Engineer: The target is a DUF1871 domain-containing protein from unclassified Eubacteriales, possibly just one domain of it, and the binder is an 84-residue minibinder.

Target sequence: MNNVKIIINEWDPIGVISYAPENTYDQEIKIVCKYLKDVSSTEQLAERIYETFVKQFGTNIFNKKSEECLSVASKIMSTIKM

Starting binder: PDLIEEVFEILEDIKGEVSEEDYRFALKKLEEIRNSKMSREKRIMFALAELGKIIDYLKPGLKNPEERKKKWKELKEKFEEENQ

A model of the two together, with the target as the first chain:
């Protein structure tokens, strides 16, 4: 799922990718890729993305809202052609 | 020593070289990372990344910016070795 990694790294929700290893979000990317097999909608994927980042970083560090996660989910879904 | 404490040591070393406002802002950002609910490994990773951004932001005022960047790179390499 190279496209998911590209999209999440470009999104860079914590704002550190230029100073951090390329694999900075790989744990989150792996979790999101697992959800892709089971999601039925862009909205469901967005919810899973939000939950993943909140669980991994907490809301003090990950301060993006679910609307932003919907935009990211839409990009991911468009690359998969489901 | 813990790698995250080494990050704070580098910031403390520049305290007298920058404005009090800039130092306090940088310290606040690093403290938010240290006090977060992230795992130890994520806290170190993001503290290192944030320190790199801080050094570049403050670079015009630093007496030895290359030395600060070298220390930062050494810590980043230590972290990467521990997480392979």

What does the site look like?

Analyst: It combines helices and loops. One target loop presents Ile14, Val16, Tyr19 and Pro21, while helices supply Thr24, Gln27, Glu28 and Phe57. The binder lays its third helix across this surface, with its fourth alongside. All structures and binding effects here are computed predictions, not measurements. Each variant is compared with the template, meaning the best design so far.

Engineer: Binder Lys76, in the fourth helix, hydrogen-bonds to the backbone of target Tyr19. What does Lys76Tyr do?

Analyst: The modelled interface is essentially unchanged, so the template stays. The tyrosine keeps that bond and packs against target Tyr19, Ala20 and Pro21, but the extra contact brings no evident benefit.

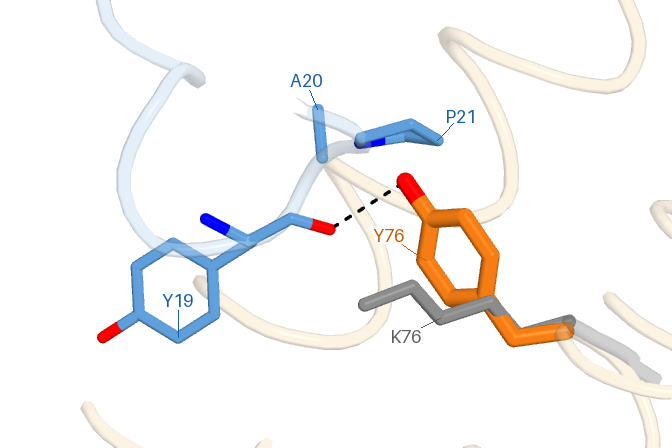
Lys76Tyr beside target Tyr19, Ala20 and Pro21, with the old side chain gray, the new one orange and target residues blue. Each close-up shows one of several predicted models, with close polar atoms joined by dashes; the text follows the consensus of the predictions, so the two can differ.

Engineer: One turn along, binder Glu80 rests on target Pro21. What about Glu80Phe?

Analyst: It makes no real difference to the modelled interface and is not kept. The ring lies against target Asn23 instead, apparently trading one peripheral contact for another.

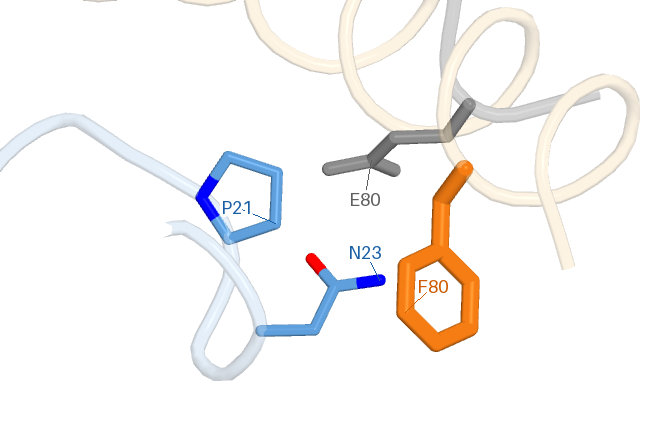
Glu80Phe with target Pro21 and Asn23.

Engineer: Binder Lys42, in the third helix, hydrogen-bonds to target Gln27, forms a salt bridge with Glu28 and leans on Phe57. How does Lys42Glu fare?

Analyst: The modelled interface deteriorates, and no reliable binding arrangement emerges. Reversing the charge probably replaces attraction to target Glu28 with repulsion.

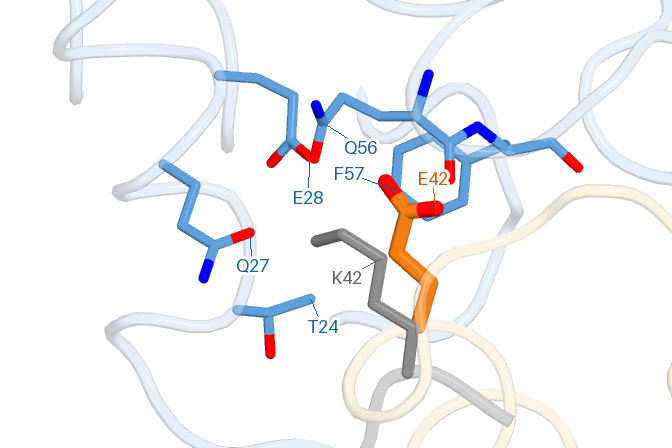
Lys42Glu overlaid on the template's pose, near target Gln27, Glu28 and Phe57.

Engineer: Met38Leu/Lys42Met changes that lysine along with binder Met38, a loop residue touching target Phe57. What happens?

Analyst: Here the modelled interface deteriorates too, leaving the binder's placement uncertain. Methionine has much of lysine's reach but cannot form a salt bridge. That is a plausible cause, though the two substitutions are not separated.

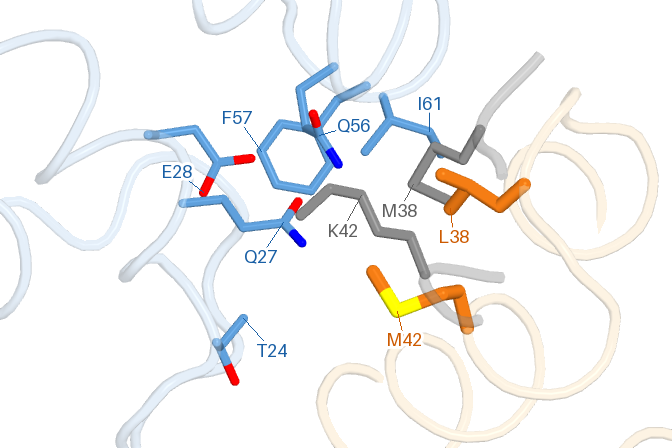
Met38Leu/Lys42Met with target Gln27, Glu28, Phe57 and Ile61.

Engineer: Consider Glu32Ala/Phe46Val/Ala49Leu/Lys53Arg. Binder Glu32, in the second helix, grazes target Ile61. In the third helix, Phe46 sits against target Ile14, Val16, Thr24 and Phe57, and Ala49 against Val16 and Tyr19. Lys53 lies on target Tyr19 and hydrogen-bonds to the Gly15 backbone.

Analyst: Together they make the modelled interface deteriorate, with no dependable pose. Valine may leave a cavity where the ring was, and leucine may crowd the space alanine occupied, but no single substitution can be blamed.

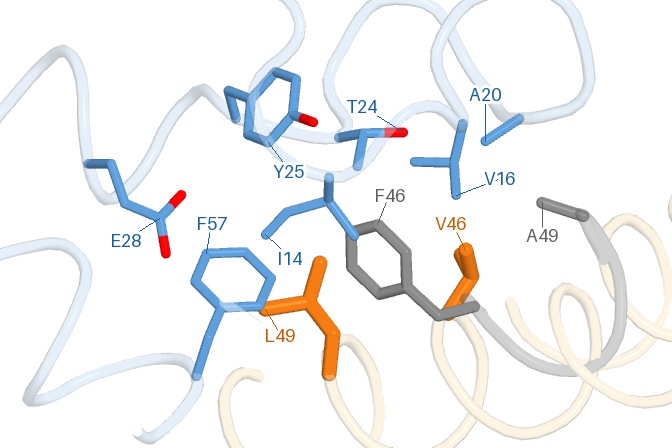
Phe46Val and Ala49Leu among target Ile14, Val16, Ala20, Thr24 and Phe57.

Engineer: Back at binder Lys76, with its bond to the target Tyr19 backbone, what comes of Lys76Leu?

Analyst: The modelled interface improves, and this becomes the template. Leucine gives up the bond and only brushes Tyr19, while binder Phe46 gains contact with target Tyr25. Since tyrosine touched more without helping, the benefit may be indirect, perhaps a better seating of the helices.

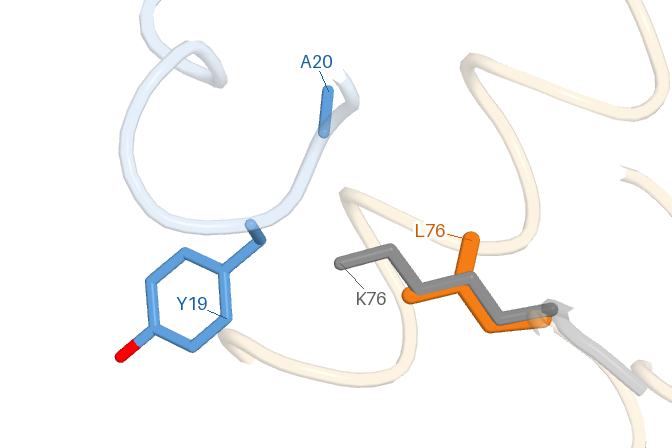
Lys76Leu next to target Tyr19 and Ala20.

Engineer: In this template, binder Ala49 touches target Val16, Tyr19 and Ala20, and binder Lys53 still meets Gly15 and Tyr19. What about Ala49Val/Lys53Arg?

Analyst: The modelled interface deteriorates sharply, and the binder finds no convincing position. Branched valine may not fit so close to the target loop, or arginine may disturb the bond to Gly15. The pair cannot tell us which.

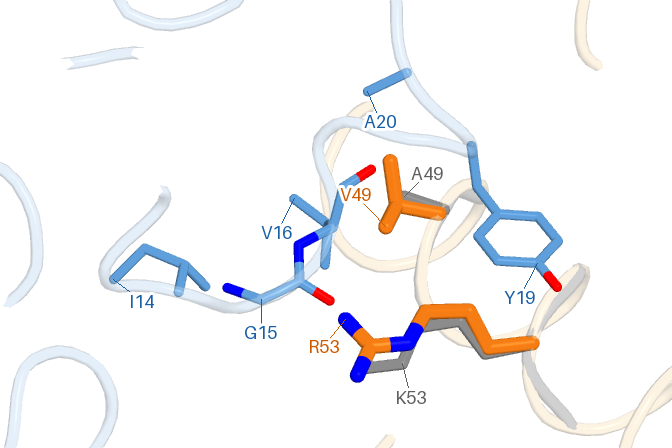
Ala49Val/Lys53Arg overlaid on the template's pose, beside target Gly15, Val16, Tyr19 and Ala20.

Engineer: Lys42Arg/Lys78Glu alters the binder lysine facing target Gln27, Glu28 and Phe57, plus a fourth-helix lysine with no lasting target contact. What is the result?

Analyst: With this pair the modelled interface improves, and both enter the template. Arg42 keeps the Glu28 salt bridge and the Gln27 hydrogen bond, packs against Gln27 rather than Phe57, and adds a bond to the target Thr24 backbone. Its guanidinium group can serve several partners at once, which likely helps. Binder Glu78 stays off the target, though its contribution cannot be excluded.

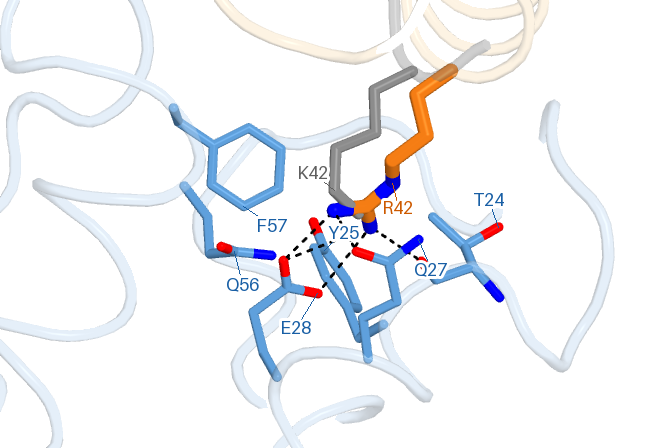
Lys42Arg with target Thr24, Gln27, Glu28 and Phe57.

Engineer: Binder Ile33, in the second helix, scarcely reaches target Ile61. Binder Asp56, in the third, both hydrogen-bonds to and packs against target Tyr19. How does Ile33Leu/Asp56Thr compare?

Analyst: The modelled interface deteriorates. Leu33 now packs against Ile61, and Thr56 still touches Tyr19, but the hydrogen bond is gone. A carboxylate is a good acceptor for a tyrosine hydroxyl, so its loss may outweigh the added packing, although neither change is seen alone.

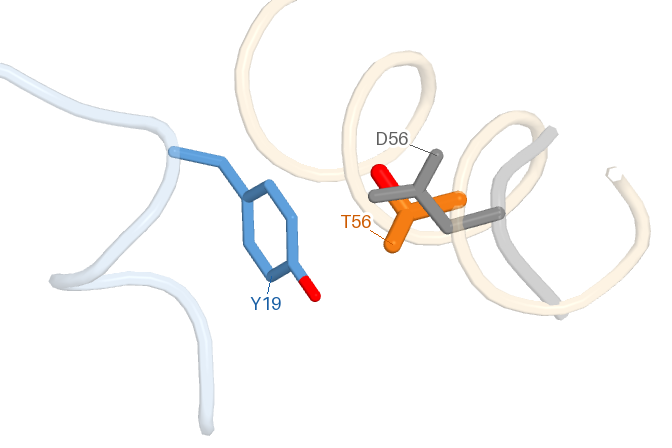
Asp56Thr beside target Tyr19.

Engineer: Binder Arg42 engages target Thr24, Gln27 and Glu28. What does Arg42Trp give?

Analyst: A large deterioration of the modelled interface, with no trustworthy pose. Tryptophan is bulky, rigid and uncharged. Like glutamate and methionine, it cannot form a salt bridge with Glu28, which suggests that positive charge matters here.

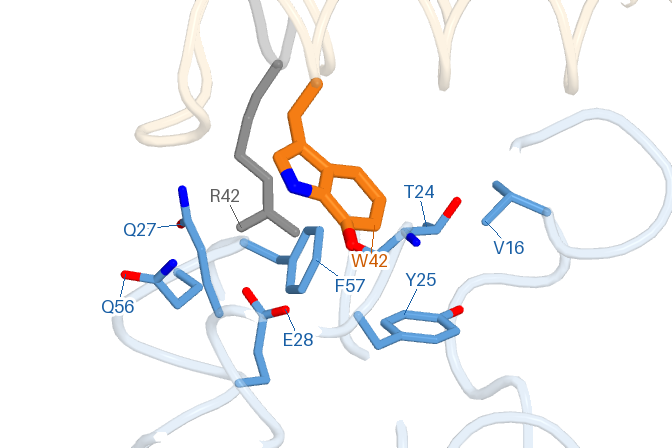
Arg42Trp among target Thr24, Gln27, Glu28 and Phe57.

Engineer: Binder Glu32 currently rests against target Asn60. And Glu32Asn?

Analyst: This substitution improves the modelled interface and joins the template. Asn32 makes only glancing contact with target Asn60 and Ile61, and binder Arg42 loses its hydrogen bond to Gln27, so the contacts do not explain the gain. A shorter, neutral side chain may simply sit more easily at this edge.

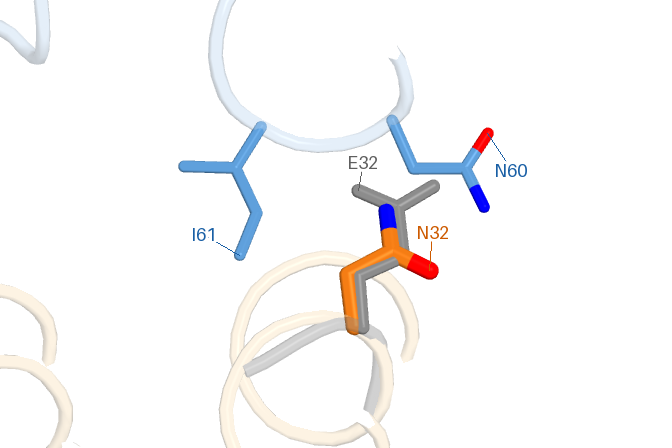
Glu32Asn near target Asn60 and Ile61.

Engineer: Binder Lys37, in the loop before the third helix, has no persistent contact with the target. What follows from Lys37Pro?

Analyst: The modelled interface holds about level, and the template is unchanged. Proline settles against target Phe57 and Gly58, binder Ile33 packs against Ile61, and Arg42 regains its bond to Gln27. Once again, more contacts do not guarantee stronger predicted binding.

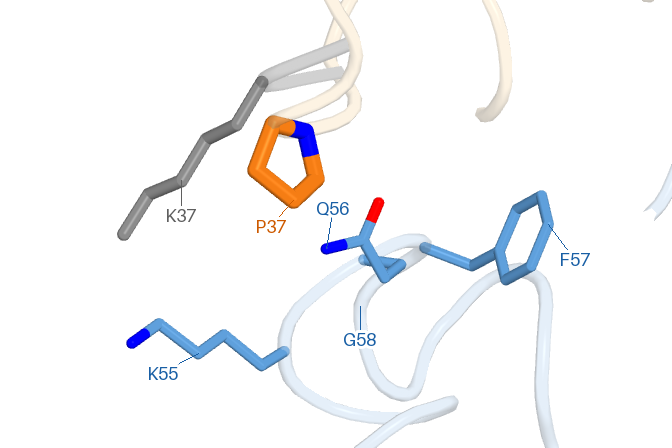
Lys37Pro with target Lys55, Gln56, Phe57 and Gly58.

Engineer: Take Ala49Ile alone, where the binder's alanine meets target Val16 and Tyr19.

Analyst: The modelled interface deteriorates severely, and no clear docking remains. This time the effect belongs to one position. The helix probably approaches the target loop too closely for much more than a methyl group, which also fits the variants carrying leucine or valine there.

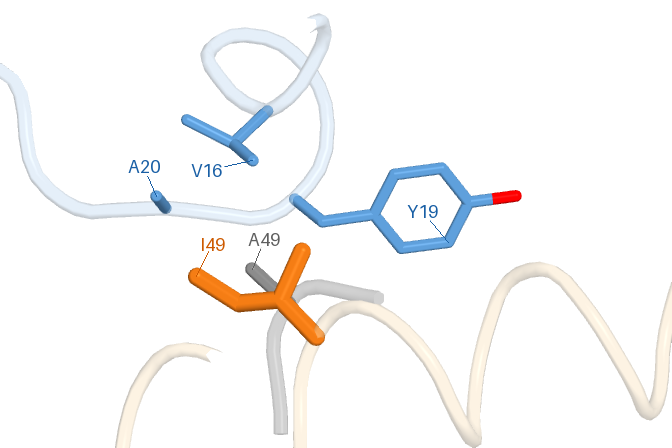
Ala49Ile beside target Val16, Tyr19 and Ala20.

Engineer: Binder Phe46 is surrounded by target Ile14, Val16, Thr24, Tyr25 and Phe57. How does Phe46Arg turn out?

Analyst: It causes a steep deterioration of the modelled interface, and the binding geometry becomes uncertain. Arginine likely forfeits the ring's fit while burying a charge in a largely nonpolar pocket. The side chain that suits position 42 is a poor match just one turn away.

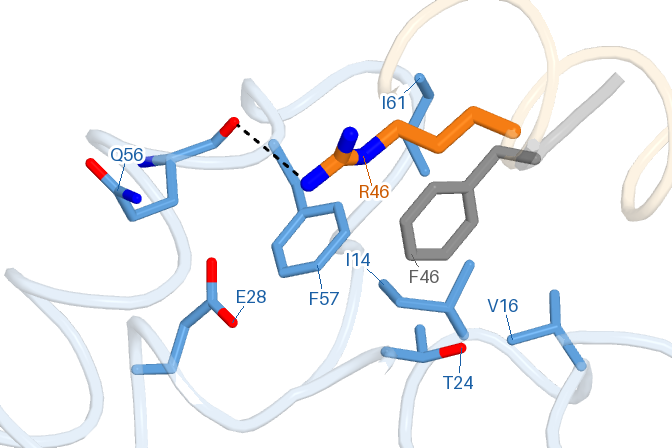
Phe46Arg among target Ile14, Val16, Thr24, Glu28 and Phe57.

Engineer: Binder Arg42 now bonds to the target Thr24 backbone, lies along Gln27 and pairs with Glu28, while binder Asp56 holds target Tyr19. What about Arg42Tyr/Asp56Glu?

Analyst: The modelled interface deteriorates greatly, without a credible pose. Tyrosine removes the positive charge, in line with the other unfavorable changes at 42. Glutamate keeps the carboxylate at 56 but may overreach Tyr19; its share is unknown.

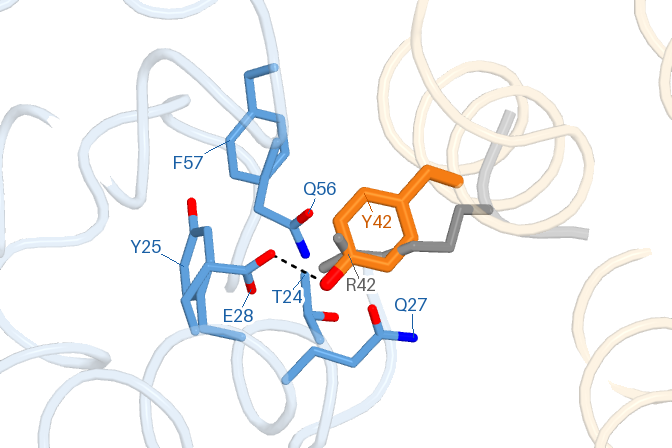
Arg42Tyr with target Thr24, Gln27, Glu28 and Phe57.

Engineer: In Glu6Gln/Lys37Pro/Met38Leu/Tyr57Glu, binder Met38 is the residue touching target Phe57. Binder Glu6 in the first helix, Lys37 in the loop and Tyr57 in the third helix have no consistent target contact. What happens?

Analyst: The modelled interface improves, and all four are carried forward. Pro37 lies against target Phe57 and Gly58, Leu38 maintains contact with Phe57, and binder Ile33 packs against Ile61. Binder Gln6 and Glu57 remain away from the target. Proline and leucine may shape the loop around Phe57, but proline alone was neutral, and the credit cannot be assigned. Leucine's presence here also supports suspecting Lys42Met in the earlier pair.

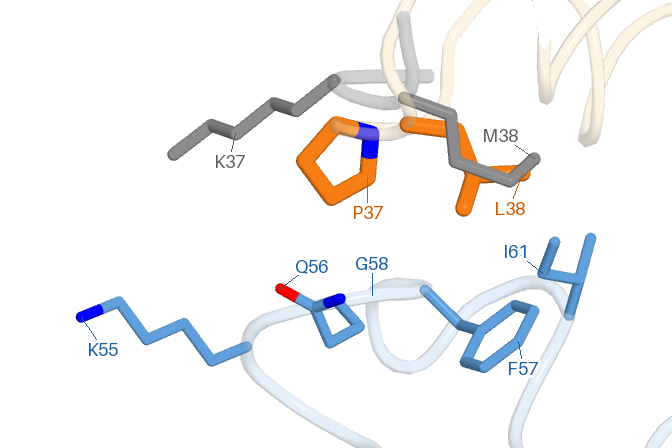
Lys37Pro and Met38Leu beside target Phe57, Gly58 and Ile61.

Engineer: Which design is best overall?

Analyst: That one, which carries Glu6Gln/Glu32Asn/Lys37Pro/Met38Leu/Lys42Arg/Tyr57Glu/Lys76Leu/Lys78Glu. Its modelled interface is greatly improved over the start and is predicted with confidence.

Final binder: PDLIEQVFEILEDIKGEVSEEDYRFALKKLENIRNSPLSRERRIMFALAELGKIIDELKPGLKNPEERKKKWKELLEEFEEENQ

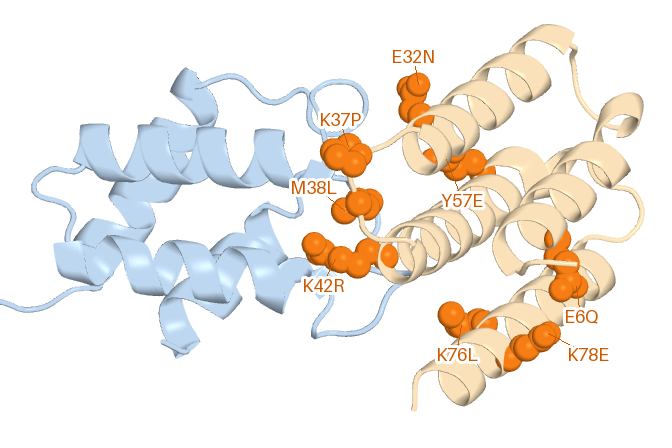
The whole final complex, with the target pale blue, the binder pale orange and side chains that differ from the start as orange spheres.

Engineer: So what does this target want from a binder?

Analyst: The predictions favor a third helix with a long, positive side chain at 42, arginine in the best design, facing target Glu28, Gln27 and Thr24. They favor phenylalanine at 46, in the pocket between target Ile14, Val16, Tyr25 and Phe57, and a small alanine at 49. Binder Lys53 and Asp56 supply hydrogen bonds to the target Gly15 backbone and Tyr19, though the evidence for keeping them comes only from combined changes. Binder Met45, on target Pro21 and Thr24, and Trp72, on Tyr19, add packing but are never varied.

Around the edges, the predictions favor leucine at 76 and asparagine at 32, with Pro37 and Leu38 by target Phe57 as part of a combination. They argue against losing the positive charge at 42, putting charge at 46 or adding bulk at 49, and they show no gain from aromatic rings at 76 or 80.